# Reshaping a nanobody against a MoaD/ThiS family protein

We start with a 126-residue nanobody whose three CDR loops rest against a helix and the neighboring loops of its target, a MoaD/ThiS family protein from Candidatus Yanofskybacteria. Every structure and binding verdict here is a computed prediction, not a measurement.

Target: METEKPKDRNPSTKELEHTVTIGGKPEKVSLEPGARLSDLLKKFLKTHPGLNLAGHSILLNSRLINHHEGELKENPILVQPSTVTIAPRLSGG

Starting design: QVQLVESGGGLVQAGGSLRLSCAVSGRYAVIVADGWFRQAPGKEREFVAGIDTVDGSTYVADSAKGRFTISRDNAKNSVYLQMDSLKPEDTALYYCAASTWAYPGIPVSPSQYKYWGQGTQVTVSS

Here is the predicted structure of the unmutated complex.
Amino acid sequence: METEKPKDRNPSTKELEHTVTIGGKPEKVSLEPGARLSDLLKKFLKTHPGLNLAGHSILLNSRLINHHEGELKENPILVQPSTVTIAPRLSGG
Amino acid sequence: QVQLVESGGGLVQAGGSLRLSCAVSGRYAVIVADGWFRQAPGKEREFVAGIDTVDGSTYVADSAKGRFTISRDNAKNSVYLQMDSLKPEDTALYYCAASTWAYPGIPVSPSQYKYWGQGTQVTVSS
């Protein structure tokens, strides 16, 4: 049975559930609305100690987000449930 | 670019307290640790306290243990150093610093921190 309880005013602004995929394995990460890509990555790193993203490409909803030495070239607010893919960076550049 | 701005320094008598704040701006970096360092005239910059932004753990140098507490407000992207029981030897220019995923954990060497603030002076009189 599916029930929706939309209230005009409601606490619908609670956490958004995002997905981070590395090595083909998706993992869900929840954040408050208004959080940025960097917040998502920090929370993901908490459960992956030792992971170093410097050698990886980061894609947000299939769009490449460039980064260098821990700085993202873009740091958008995640206003909707988003998918982040972390893939090994190929040589060249 | 990440920018760090310290505030809260000043003149205080021995035994007093101060609370330093560091506002971290620039939303392009993944900061994995924040640290406080200090430098007295003629001395090298030394580690005071650090906080791991990934797991929340903290580390305080022996010279400040039991007197200083570091904390972070993730919503405001701000870092604090509560300094209690201040001594004249705590007089120094205090710097906020931040590291990235290139140096995971809480680094204690200045060379392991990429971003630095301008410093805020703390002067403790006898």

Numbering is sequential along each chain, with no antibody scheme. In CDR1, Tyr28 and Val30 form backbone hydrogen bonds with target Leu72 and Gly70, and Val30 leans on the helix. In CDR2, Val54 meets target Lys46. In CDR3, Trp101 rests against target Leu53 and Gly70, while Lys114 forms a salt bridge with target Glu69. Substitutions always go into the best design so far, our working design.

## Y28N

For the Y28N variant, the predicted verdict is an impaired binder. Tyr28 lies along target Leu72, Glu74 and Asn75, whereas the asparagine variant cannot be placed reliably. Losing the ring's broad surface may be costly in this setting. We keep the starting design.

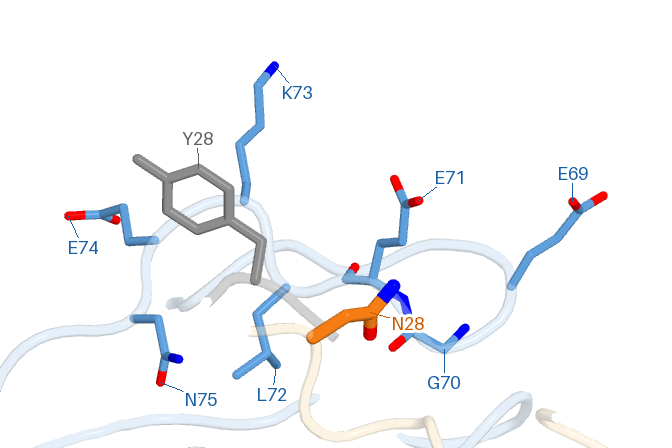
Y28N overlaid on the earlier pose, with the old side chain gray, the new one orange and target Glu69 through Asn75 blue. Only one of the repeated predictions is pictured each time, with dashes for its possible hydrogen bonds; the text goes by what most predictions agree on, which may be fewer bonds.

## T100L/Y115N

Given T100L/Y115N, the binder is predicted to bind better. Leu100 keeps threonine's contact with target Gly70, while Asn115 gives up tyrosine's faint touch on target Glu69 and Glu71. Binder Trp101 gains a backbone hydrogen bond to target Leu53, though Val30 loses its own to target Gly70. CDR3 may be better seated, but neither substitution can take the credit alone. Both enter the working design.

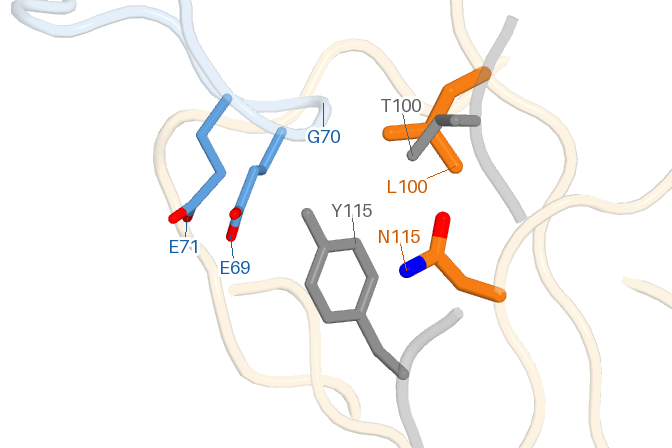
T100L/Y115N beside target Glu69, Gly70 and Glu71.

## G26N/Y28S/A29V/A102S

Placed in the working design, G26N/Y28S/A29V/A102S shifts predicted binding very unfavorably. Beforehand, Tyr28 covers target Leu72 through Asn75 and Ala102 meets target Asn52; afterward, no dependable pose emerges. Three changes close together may distort CDR1. We discard all four.

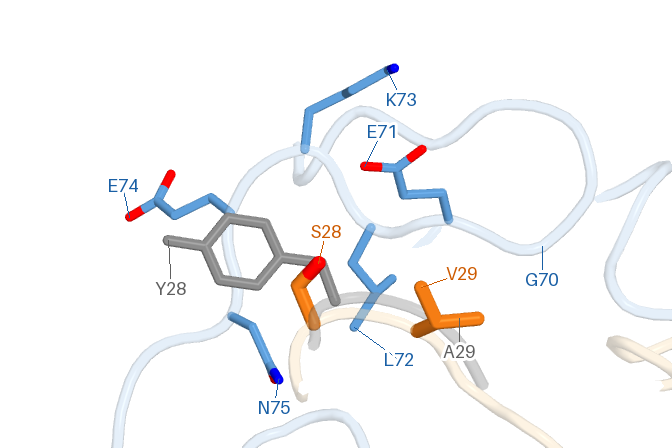
Y28S/A29V beside target Gly70 through Asn75.

## W101G

With W101G in place, the binder is expected to bind more loosely. Tryptophan spans target Leu53, Ala54, His67 and Gly70 through Leu72, while glycine only grazes target Leu51 and Asn52. The backbone bond to target Leu53 disappears, as does binder Tyr103's hydrogen bond to target Lys46. Here the ring seems to steady the whole loop, and we retain it.

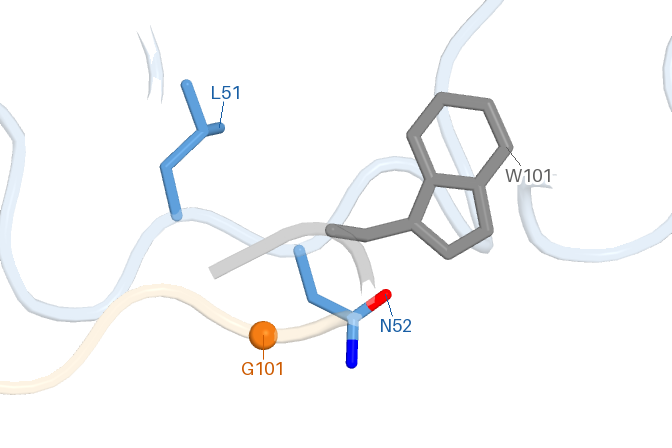
W101G near target Leu51 and Asn52, with the old binder overlaid on the new pose.

## V32M

The computed verdict on V32M is an improved binder. Valine scarcely reaches target Lys42 and Leu45, but methionine settles against both, and against Lys46. Lysine has a nonpolar stem beneath its charge, so this helix face plausibly suits a longer, flexible hydrophobic side chain. We carry Met32 forward.

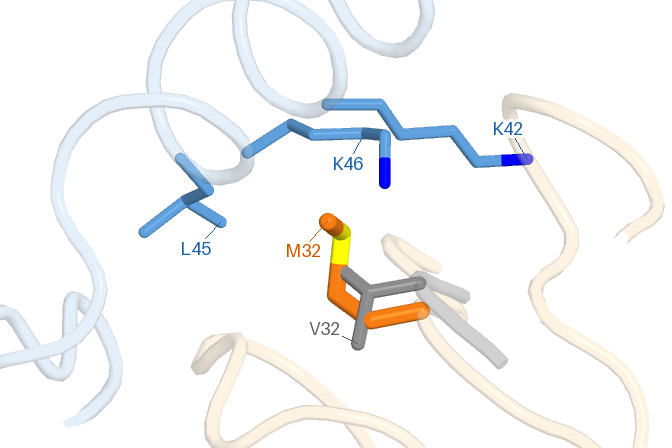
V32M beside target Lys42, Leu45 and Lys46.

## Y28N/D34E

If we give the binder Y28N/D34E, it is predicted to bind better. Asn28 covers less surface than tyrosine, but preserves the backbone bond to target Leu72 and adds a hydrogen bond to target Asn75. Binder position 34 makes no lasting contact before or after.

Recall that Y28N alone was predicted to hurt the starting design. The difference could come indirectly from Glu34 or from the substitutions adopted since; the contacts cannot tell us which. Both changes join the working design.

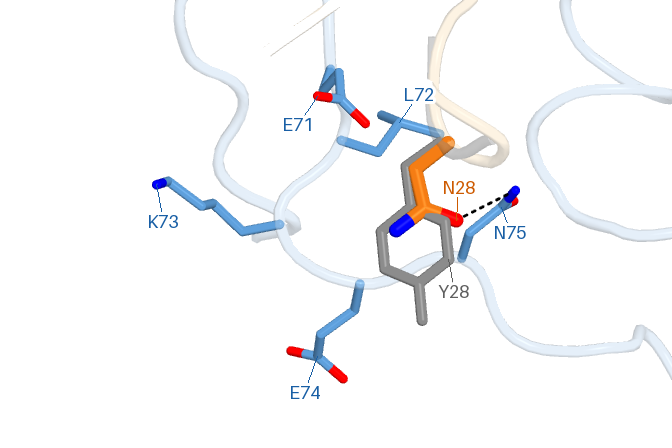
Y28N beside target Glu71 through Asn75.

## N28R/D52Q

Introducing N28R/D52Q shifts modeled binding sharply for the worse, leaving no trustworthy pose. Neutral glutamine cannot reproduce Asp52's salt bridge with target Lys46, and a long, charged arginine replaces the amide that bonds to target Asn75. Either could be responsible, and we adopt neither.

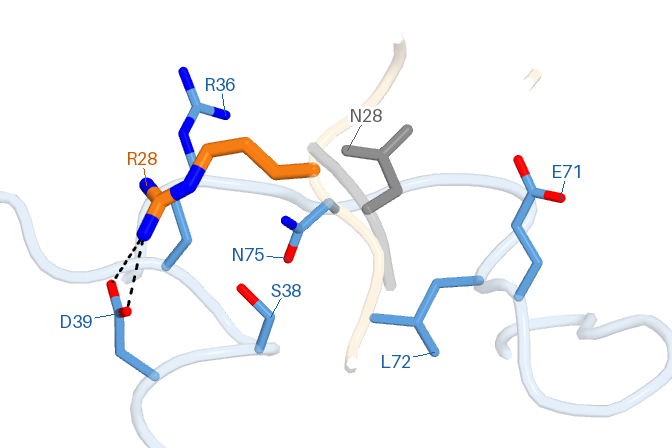
N28R with target Arg36, Asp39, Leu72 and Asn75.

## N28I/Y103P

Once it carries N28I/Y103P, the binder is predicted to hold far more loosely, and its placement becomes uncertain. Isoleucine has no side-chain hydrogen bond to offer target Asn75. Proline removes the aromatic ring that lies on target Leu45 and Lys46, and may also kink CDR3. The working design stands.

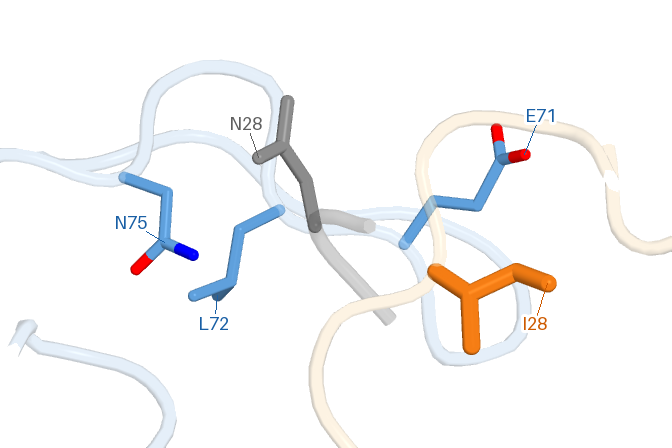
N28I beside target Glu71, Leu72 and Asn75.

## Y103F

For Y103F, the prediction is an impaired binder. Only a hydroxyl is removed, yet position 103 loses both its hydrogen bond to target Lys46 and its steady contact with the helix. Binder Trp101 also loses its backbone bond to target Leu53. The hydroxyl probably holds the ring in place, and we keep tyrosine.

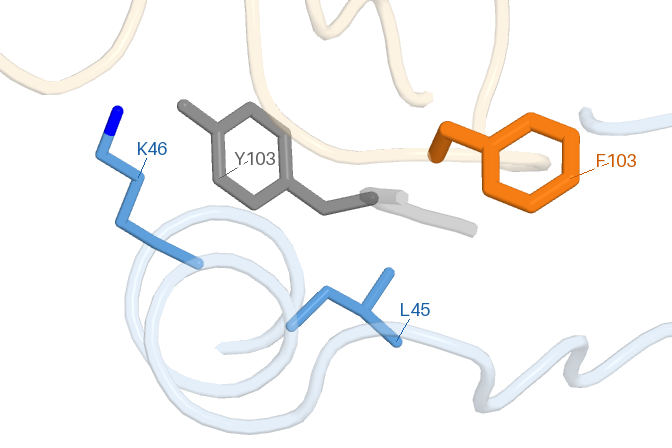
Y103F beside target Leu45 and Lys46.

## V54E/Y103N

Give the binder V54E/Y103N, and it is expected to bind far worse. Glu54 still touches target Lys46 and trades Lys42 for Lys43, but forms no salt bridge despite its charge. Asn103 loses tyrosine's hold on the helix, suggesting that polarity without reach is insufficient. We drop the pair.

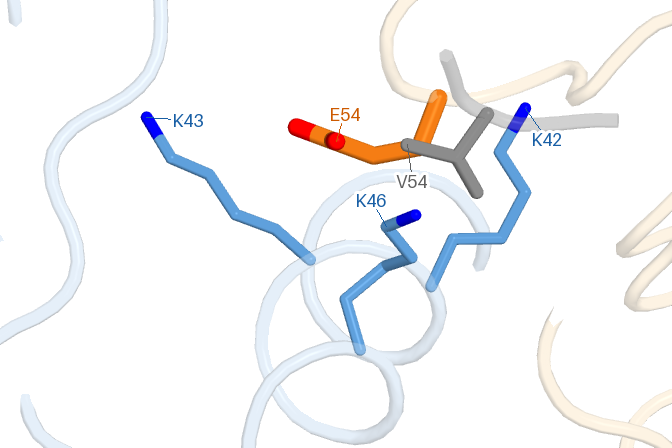
V54E beside target Lys42, Lys43 and Lys46.

## M32R/V54L

In the working design, M32R/V54L produces a large unfavorable shift in predicted binding. Arg32 leaves methionine's place on target Lys42 and Leu45 to bond with the backbone of target Pro49, while Leu54 adds contact with Leu45. The binder moves, and its Asp52 loses the salt bridge with target Lys46. A positive charge among lysines is a plausible culprit, though leucine's bulk may contribute. Neither stays.

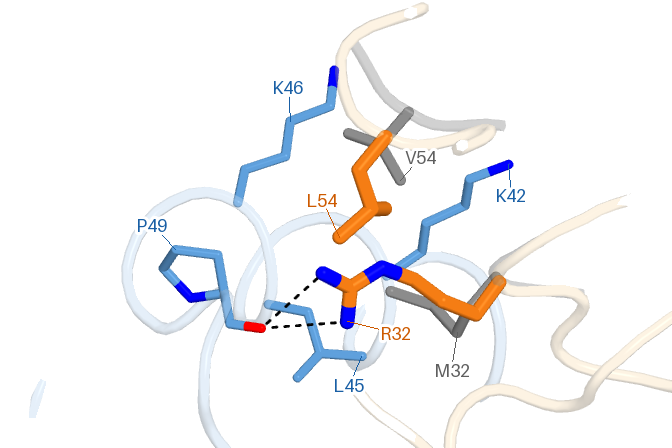
M32R/V54L near target Lys42, Leu45, Lys46 and Pro49, with the old binder overlaid on the new pose.

## A102R

With A102R, the modeled binder holds the target more loosely. Alanine rests on target Asn52, whereas arginine finds no stable partner. Next door, binder Trp101 loses its backbone bond to target Leu53 and its contacts with target Ala54 and Leu72. Perhaps the two bulky neighbors cannot both fit. We leave the working design unchanged.

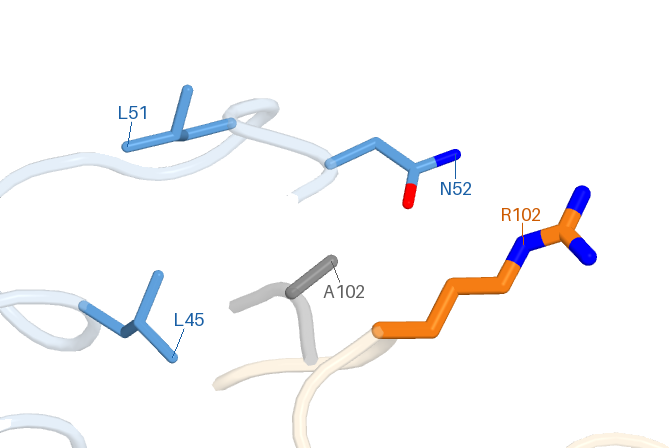
A102R near target Leu45, Leu51 and Asn52.

## T53V/W101G/A102R/P104R

The predicted verdict for T53V/W101G/A102R/P104R is an improved binder. Gly101 keeps the backbone bond to target Leu53 without the ring, and Arg102 takes over alanine's contact with target Asn52. Binder Val30 now reaches target Lys42 and Leu53, while binder Val53 and Arg104 make no persistent contact.

Notice that W101G and A102R were each predicted to hurt alone. Glycine may give the loop freedom to accommodate arginine, although the other two substitutions could also shape the fit. We carry all four forward.

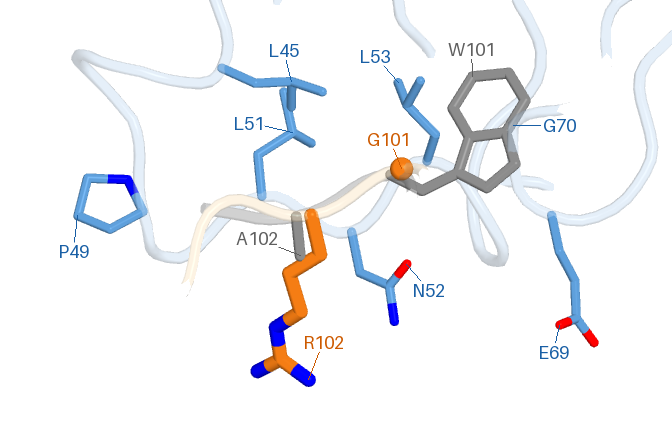
W101G/A102R with target Leu51, Asn52, Leu53 and Gly70.

## G101F

Given G101F, the binder is expected to bind far worse. Glycine's backbone bond to target Leu53 gives way to a complex that cannot be modeled reliably. Although tryptophan fitted earlier, the remodeled loop may lack room for a ring, or may need glycine's flexibility. Gly101 stays.

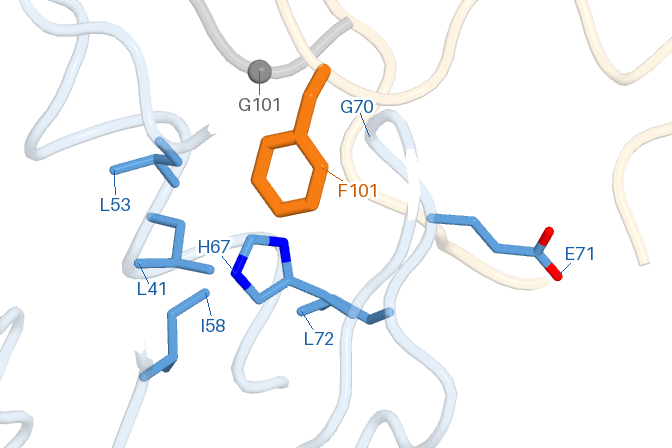
G101F with target Leu41, Leu53, Ile58, His67 and Leu72.

## I31A/V54I/D55T/G101L

Adding I31A/V54I/D55T/G101L moves predicted binding steeply downward, with no convincing pose. Ile31 only brushes the target, but Val54 rests on target Lys42 and Lys46, and Asp55 forms a salt bridge with the latter. Losing that charge and enlarging Gly101 are both reasonable suspects. We set this design aside.

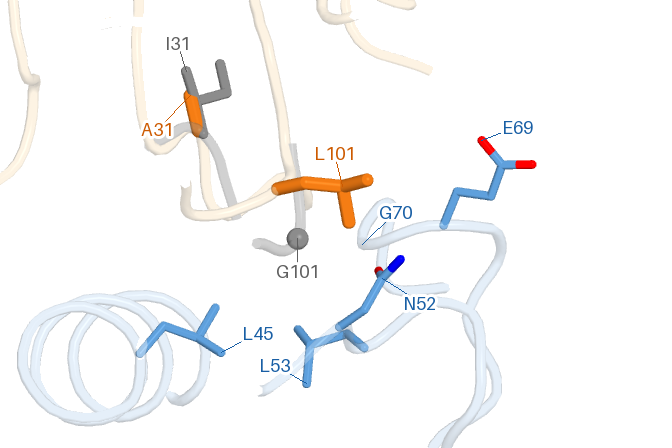
I31A/G101L overlaid on the earlier pose, with target Leu45, Asn52, Leu53 and Gly70.

## G101S/Y103I

Once G101S/Y103I goes in, the binder is predicted to bind much more loosely, and its position is unresolved. Serine may restrict the backbone that bonds to target Leu53. Isoleucine cannot supply Tyr103's hydrogen bond to target Lys46, and may fit poorly against target Leu45 and Pro49. We keep neither.

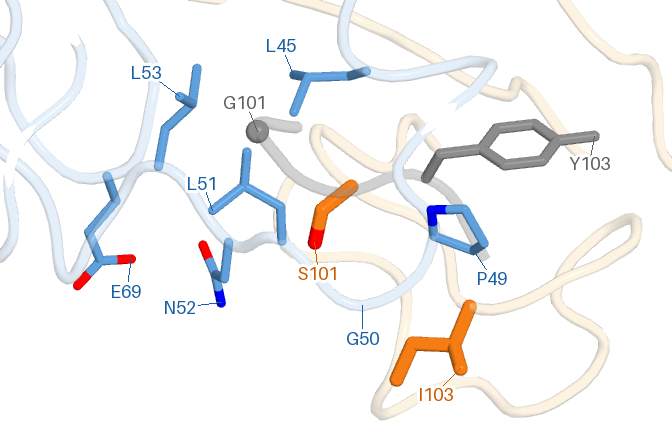
G101S/Y103I near target Leu45, Pro49, Asn52 and Leu53.

## Y28N/V32M/D34E/T53V/T100L/W101G/A102R/P104R/Y115N

Together, these substitutions make the best design overall, which has a confidently modeled interface and is predicted to bind far better than the start.

Final design: QVQLVESGGGLVQAGGSLRLSCAVSGRNAVIMAEGWFRQAPGKEREFVAGIDVVDGSTYVADSAKGRFTISRDNAKNSVYLQMDSLKPEDTALYYCAASLGRYRGIPVSPSQYKNWGQGTQVTVSS

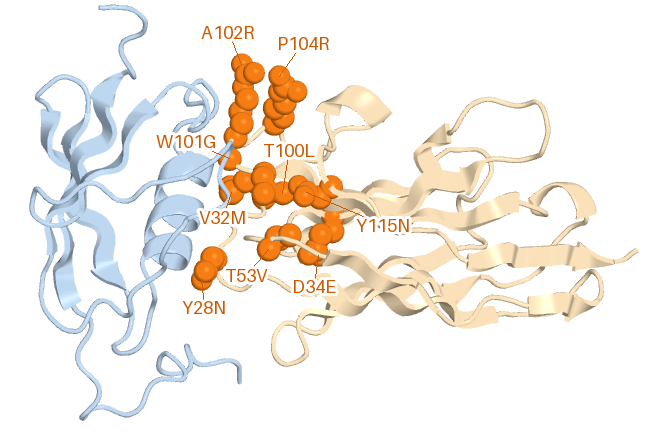
The final complex, with the target pale blue, the binder pale orange and side chains that differ from the start as orange spheres.

So what does this target want? Along its helix, the predictions favor nonpolar contact from binder Val30, Met32 and Val54, with Asp52 and Asp55 pairing with target Lys46. Binder position 103 does best as tyrosine, offering both a ring and a hydroxyl.

Along the target's loops, they favor backbone hydrogen bonds from binder positions 28, 30 and 101 to target Leu72, Gly70 and Leu53. The preferred side chains depend on context: tyrosine at 28 initially and a compact amide later, and either Trp101 with Ala102 or, in the best design, Gly101 with Arg102.

The predictions argue against replacing Tyr103 or enlarging Gly101 in the remodeled loop. Less certainly, because these changes came with others, they disfavor a positive charge at binder position 32 and the loss of either aspartate facing target Lys46.